The target is a lipocalin-like domain-containing protein: MSLDDKRAQISAMFYLSIDDADIDDCLGVSSISVSGNWIDFNISKCELKETRSAPGELVQQELSATCTDSSEANESFIREQCDGYGLLRIDYSNGERKVVGTDKNPVQLSIERSGSPVAITLSLKRSSAEFSKFLKSF

The starting binder is a nanobody: QVQLQESGGGLVQAGGSLRLSCAASGNDVSLYSAGWYRQAPGKEREFVAAIYGYSGINYADSVKGRFTISRDNAKNTVYLQMNSLKPEDTAVYYCASLQSDYWGQGTQVTVSS

Backbone model:
Amino acid sequence: MSLDDKRAQISAMFYLSIDDADIDDCLGVSSISVSGNWIDFNISKCELKETRSAPGELVQQELSATCTDSSEANESFIREQCDGYGLLRIDYSNGERKVVGTDKNPVQLSIERSGSPVAITLSLKRSSAEFSKFLKSF
Amino acid sequence: QVQLQESGGGLVQAGGSLRLSCAASGNDVSLYSAGWYRQAPGKEREFVAAIYGYSGINYADSVKGRFTISRDNAKNTVYLQMNSLKPEDTAVYYCASLQSDYWGQGTQVTVSS
């Protein structure tokens, strides 16, 4: 059995409003530079699916995340962040950090309070010219 | 002025242990989500370990079982306990605040055979 069979899991999801971000991005480059103070949404579960059906087609990006802190204060805080547009940072268990969205095509999250027990669900479904990019370090 | 300062590096024989510390010198830098990275000469920087505020701890496969990351919130300090050190662990080790993208200047760890 190869040690490489183990898939990386999503460990954390951060958000940064486009209004608070300093972004350096080039089309066709697989990495992106983003400076700013990322907000940790304290997710308990997150899945990101990115699919391009054929060469030349757009990438379909689907994300769902769950935050179990359903307090009024946390829900209001998250709703305020989700009213605008921004970038998502997805930190994986193997240390990879990927960014969904760019300054030219930022994301907006949908928020729902639901479930049993009650939790906050964050989601998006969008099209993008490119897959999510690796966050540059240094 | 805000800085992250690593300490605890040095020269150690293979099989030995070191404990690295990372402290913020300013008031506004949180190490609630923090990470350790390392860079050996001629290599790209690589992930070592991360600790996230409400949740998990992640380790690179190469250090699992040997290294332990921990955090002291009262001291705003993150630690990396490194056991069973190998020559391939030789590198400059960098601490980072994962929320604010602040990085320390690094501490040298050298493991001799």

The site consists of target strands carrying Ser11, Ala12, Phe14, Arg89, Asp91 and Arg97, and loops carrying Trp38, Asp40, Asn42, Ile43, Ser93 and Phe138. Numbering is sequential along each chain, not by an antibody scheme. All structures and outcomes here are computed, not measured. Each variant mutates the best binder so far, called the reference.

We begin in CDR2 with Tyr52Ser and Gly53Ile. Tyr52 lies against target Ser11, Ala12, Phe14 and Asp91, hydrogen bonding to the aspartate; Gly53 has no stable contact. Predicted affinity is far lower. The model cannot place the binder reliably, perhaps because serine cannot replace the ring, though either mutation could be responsible.

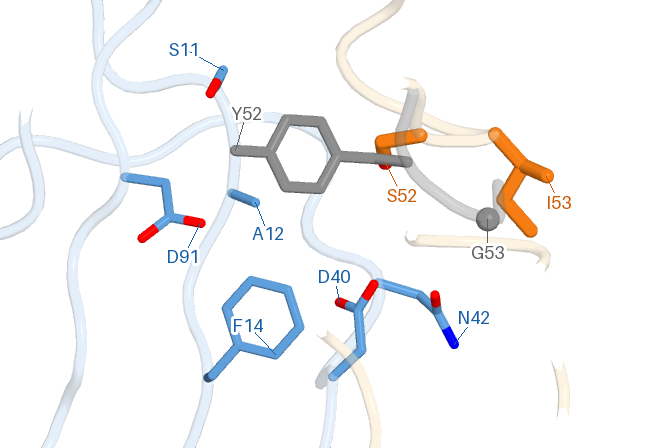
Tyr52Ser and Gly53Ile near target Phe14 and Asp91, with old side chains gray, new ones orange and target residues blue. Each close-up shows one of several predicted models, with close polar atoms joined by dashes; the description keeps to bonds found in a majority of the models.

Asn58Val and Tyr59Gln replace an asparagine that hydrogen bonds to target Ser11 and touches Ser93, and a tyrosine that grazes Ser93. Modelled binding moves downward. Val58 keeps the Ser93 contact, while Gln59 has no steady partner. Losing the hydrogen bond may outweigh new contacts elsewhere with target Phe14 and Asp40.

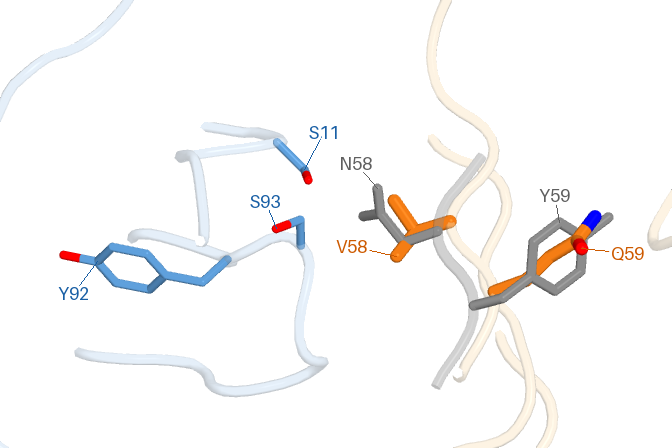
Asn58Val and Tyr59Gln near target Ser11 and Ser93.

Tyr52Val and Asn58Arg change two residues that contact target Ser11. Binding is predicted to be much weaker. No dependable pose emerges, and loss of the tyrosine is again a plausible, unisolated cause.

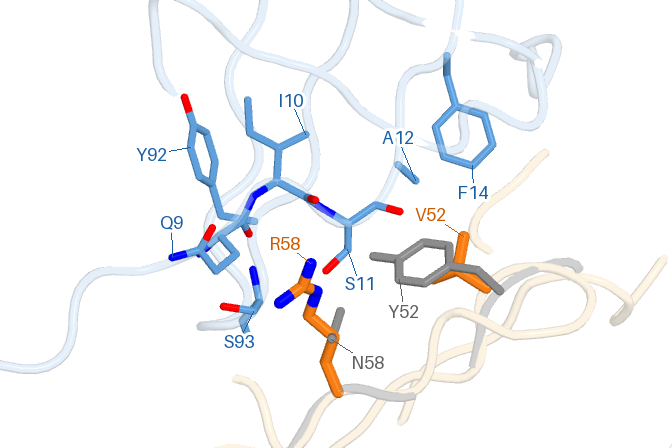
Tyr52Val and Asn58Arg, overlaid on the reference pose near target Ser11, Phe14 and Ser93.

Ser55His alters a residue that brushes target Ser11, and Ser100Pro a CDR3 residue hydrogen bonded to target Asn37. This variant is expected to bind more loosely. Its placement is uncertain; histidine's bulk or proline's backbone restriction might be the cause.

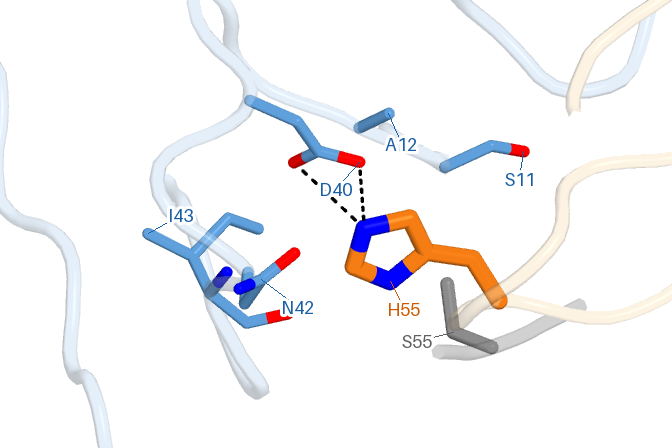
Ser55His near target Ser11 and Asn42.

Ile57Leu changes a CDR2 residue with no lasting target contact. The model rates it a far weaker hit than the reference and finds no reliable pose. Contacts do not explain this, although isoleucine's branching near the backbone may help shape the loop.

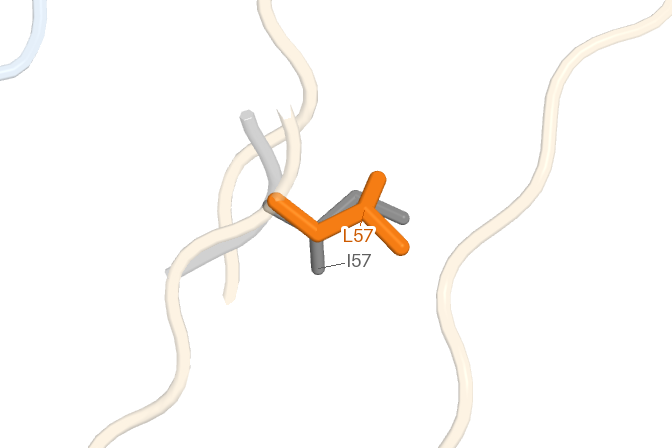
Ile57Leu, with no target residue close enough to draw.

Gly56Asn adds a side chain where there is no steady contact, and Asn58Gly removes the one meeting target Ser11 and Ser93. This variant is a stronger predicted binder and becomes the reference. Asn56 rests against target Ser11 and hydrogen bonds to its backbone, while Gly58 only skims Ser93. Binder Tyr59 gains a backbone hydrogen bond with target Ser93, binder Ser33 bonds to target Asp40, and binder Tyr54 meets target Ser44. Asn56 may take over the hold on Ser11 while glycine lets the neighboring backbone approach.

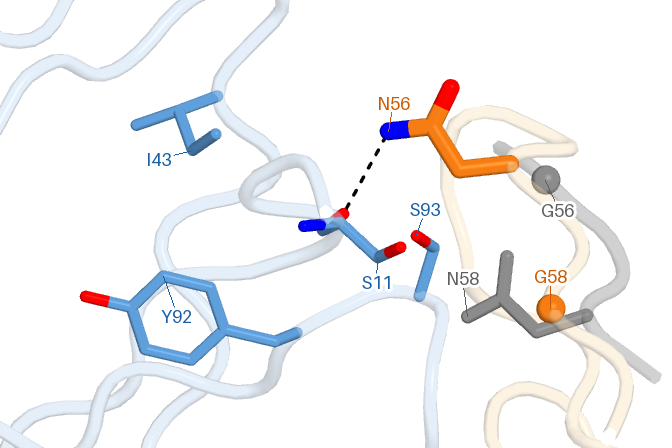
Gly56Asn and Asn58Gly near target Ser11 and Ser93.

Tyr52Lys puts a flexible, positive side chain in place of the ring against target Phe14 and Asp91. Computed affinity is far lower, with no trustworthy pose. This single mutation isolates position 52, and suggests that a charge complementary to Asp91 cannot substitute for tyrosine's shape and hydrogen bonding.

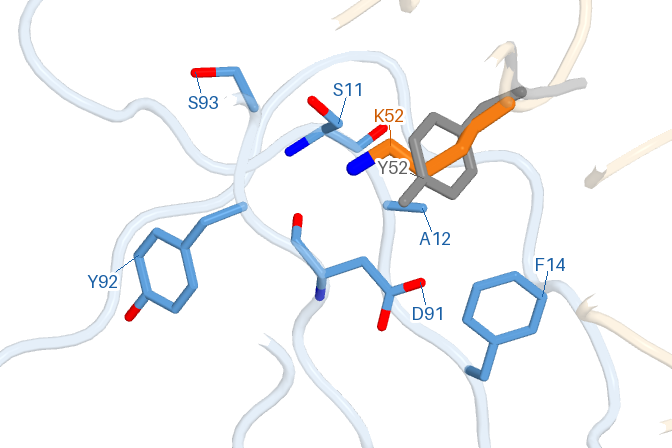
Tyr52Lys, overlaid on the reference pose near target Phe14 and Asp91.

Next come Ser33Asn in CDR1 and Asp101Glu in CDR3. Ser33 hydrogen bonds to target Asp40, and Asp101 forms a salt bridge with target Arg97. Per the model, binding moves upward, and both mutations are kept. Asn33 retains the Asp40 bond and adds contact with target Phe14, while Glu101 pairs with both Arg89 and Arg97. The pose shifts, giving up contact with target Ser44, a hydrogen bond to Asn37 and backbone pairing with Trp38. Longer reach probably helps, at either position or both.

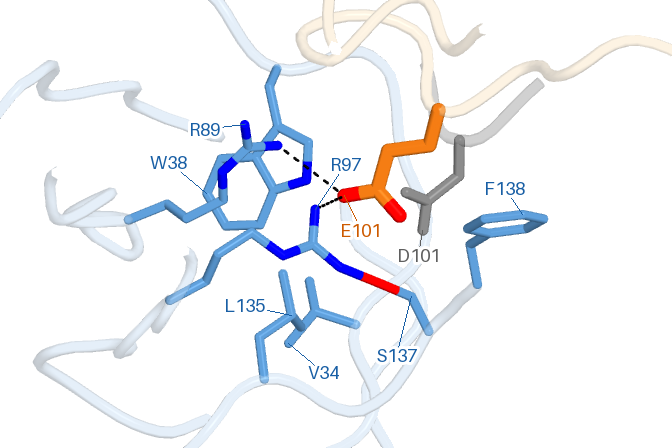
Asp101Glu near target Trp38, Arg89 and Arg97.

Asn56Lys and Gln99Asn replace an asparagine hydrogen bonded to target Ser11 and a glutamine that touches target Phe14 and bonds to the Trp38 backbone. Predicted binding is about the same, so the reference stays. Lys56 trades the Ser11 bonds for one to the target Ile43 backbone; Asn99 leaves Phe14 and pairs backbones with Trp38. With added packing at target Phe138, gains and losses seem to cancel.

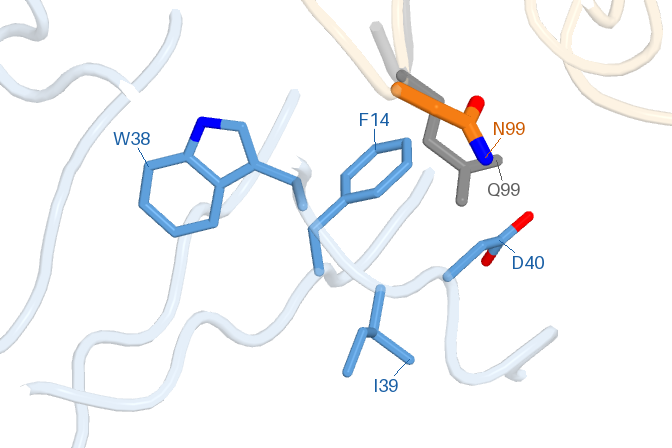
Gln99Asn near target Phe14 and Trp38.

Gln99Thr changes only that glutamine beside target Phe14 and Trp38. The variant is predicted to bind far more tightly and becomes the reference. Thr99 keeps the Phe14 contact without the Trp38 bond, and binder Ala96 and Glu101 now meet target Phe138. A compact side chain may let CDR3 settle against Phe138. The Asn99 variant gains that packing too, but gives up its contact with Phe14.

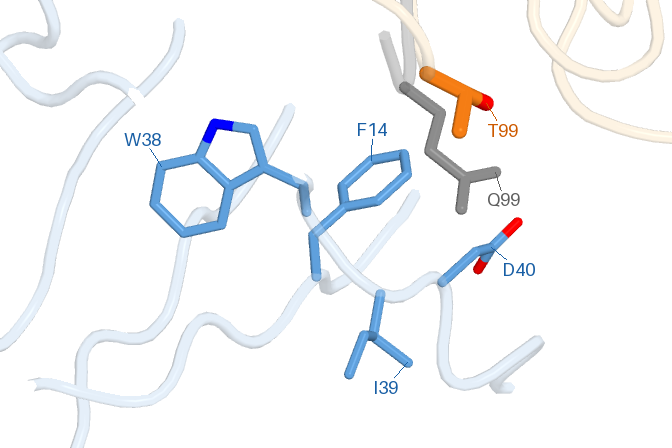
Gln99Thr near target Phe14 and Trp38.

Tyr52Phe and Tyr59Phe each remove a hydroxyl. Tyr52 hydrogen bonds to target Asp91, whereas Tyr59 now only grazes target Ser93 and Asn94. The result is a much weaker predicted hit, without a settled pose. The Asp91 bond is the likelier loss to matter, since phenylalanine preserves the ring but cannot donate that bond.

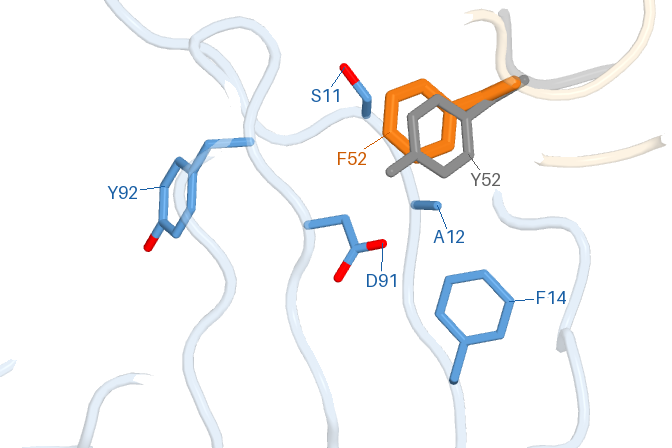
Tyr52Phe near target Phe14 and Asp91.

Tyr54Asn and Ser100Asp change two residues that now lack steady target contacts. This variant is a stronger binder in the model, and both mutations carry forward. Asn54 hydrogen bonds to the target backbone at Ser11 and Ile43, although binder Asn56 loses a bond to Ser11. Asp100 finds no partner. The contacts point to Asn54, but a longer-range effect of the added charge cannot be excluded.

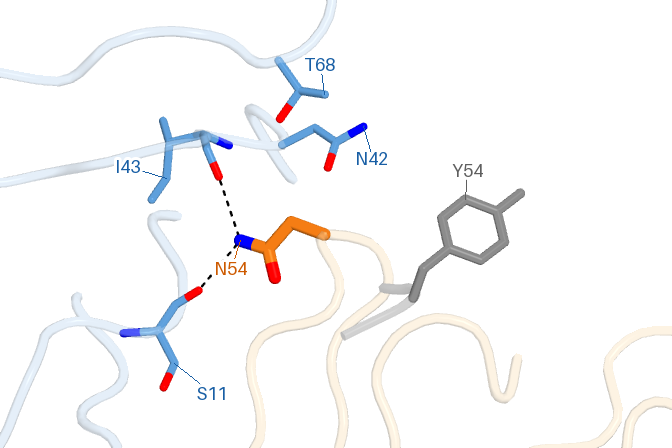
Tyr54Asn near target Ser11 and Ile43, with the old binder overlaid on the new pose.

Thr99Leu enlarges the residue against target Phe14, and Tyr102Val shrinks one that brushes target Phe138. Predicted affinity is essentially unchanged, and neither is kept. Leu99 spreads across target Phe14, Trp38 and Asp40, Val102 remains peripheral, and binder Asp61 gains a salt bridge with target Arg7. More contacts need not mean a better design.

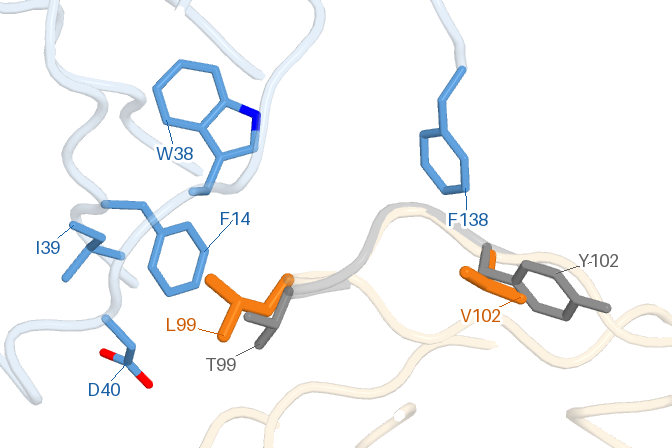
Thr99Leu and Tyr102Val near target Phe14, Trp38 and Phe138.

Now consider Tyr59Phe with Tyr102Leu. Tyr59 pairs backbones with target Ser93, and Tyr102 skims target Phe138. Modelled binding moves neither up nor down appreciably, leaving the reference in place. Both contacts persist, as a backbone bond needs no hydroxyl. This tolerance further implicates position 52 in the earlier double phenylalanine variant.

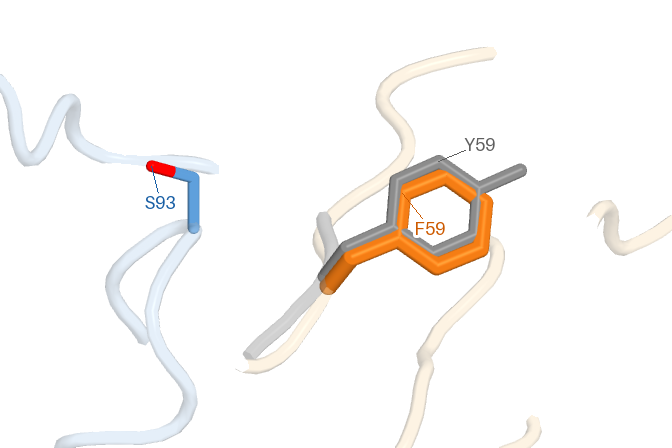
Tyr59Phe beside target Ser93.

Asn33Arg introduces a positive charge where asparagine touches target Phe14 and hydrogen bonds to Asp40. Computed binding is much weaker. Arg33 forms a salt bridge with Asp40 and reaches target Ala12 and Asn42, but leaves Phe14. Binder Tyr52 also loses Phe14, and binder Asn54 loses its bonds to the target backbone. The long side chain apparently disrupts more than its salt bridge repays.

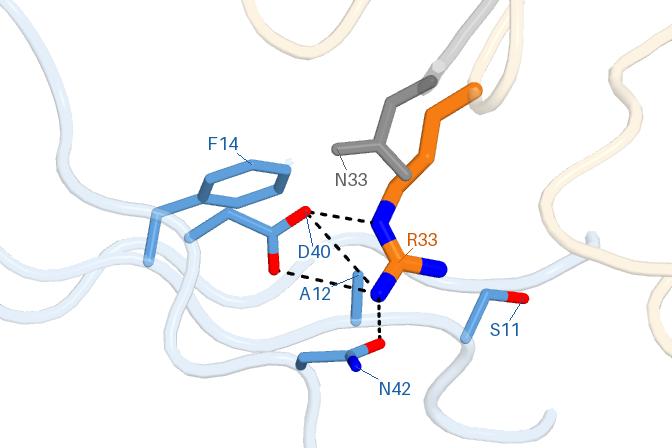
Asn33Arg near target Phe14, Asp40 and Asn42.

Asn33Ser restores serine beside target Phe14 and Asp40, while Asp100Asn neutralizes a residue without a steady partner. The variant is expected to bind more loosely. Ser33 keeps both contacts, and Asn100 grazes target Asn37. At target Trp38, binder Thr99 gains a backbone bond and binder Glu101 loses a hydrogen bond. These small changes do not clearly explain the decline.

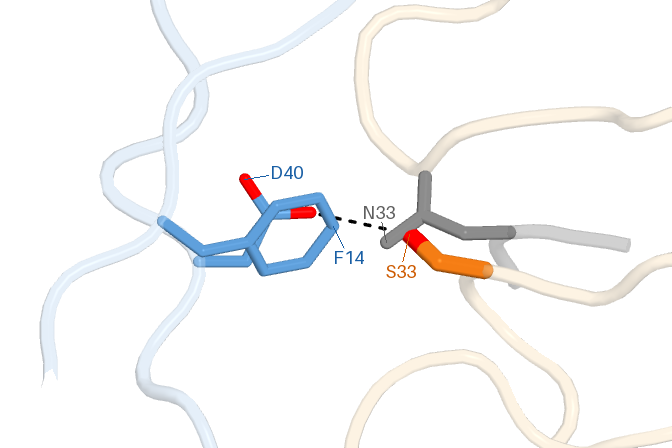
Asn33Ser near target Phe14 and Asp40.

Asn54Gln lengthens the amide bonded to the backbone of target Ser11 and Ile43, and Gly58Ser adds a side chain where glycine skims target Ser93. The model makes this a far weaker hit than the reference. With no reliable pose, we can only infer that glutamine overshoots its partners or that serine crowds a close approach.

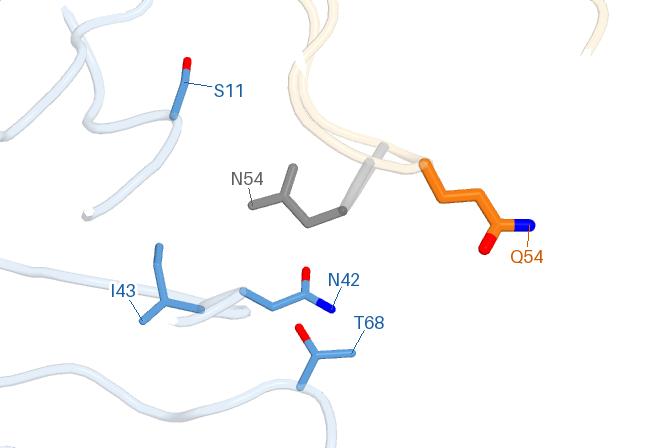
Asn54Gln, overlaid on the reference pose near target Ser11 and Ile43.

The best design overall carries Ser33Asn, Tyr54Asn, Gly56Asn, Asn58Gly, Gln99Thr, Ser100Asp and Asp101Glu. Its interface is confidently modelled, and its predicted binding is far stronger than that of the starting binder.

Its sequence is: QVQLQESGGGLVQAGGSLRLSCAASGNDVSLYNAGWYRQAPGKEREFVAAIYGNSNIGYADSVKGRFTISRDNAKNTVYLQMNSLKPEDTAVYYCASLTDEYWGQGTQVTVSS

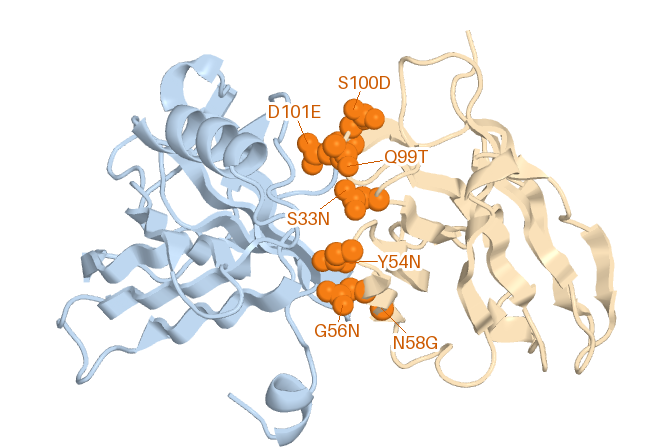
The final complex, with the target pale blue, the binder pale orange and side chains that differ from the start as orange spheres.

Against this target, the predictions favor tyrosine at binder position 52, with its ring against target Phe14 and a hydrogen bond to Asp91. Around it they favor short amides: Asn33 for target Asp40 and Phe14, and Asn54 and Asn56 for the target backbone near Ser11, accompanied by Gly58. In CDR3 they favor compact Thr99 against target Phe14 and acidic Glu101 reaching target Arg89 and Arg97. Binder Ala96, Glu101 and Trp103 cover target Phe138, while binder Phe47 rests on target Asn94 and Gly95. Several of these residues arrive in pairs, so their individual shares remain uncertain.

The binder appears to tolerate phenylalanine at 59 and smaller hydrophobic residues at 102. The predictions argue against replacing Tyr52, putting arginine at 33, enlarging positions 54 and 58 together, or exchanging Ile57 even for leucine, although it has no steady contact with the target.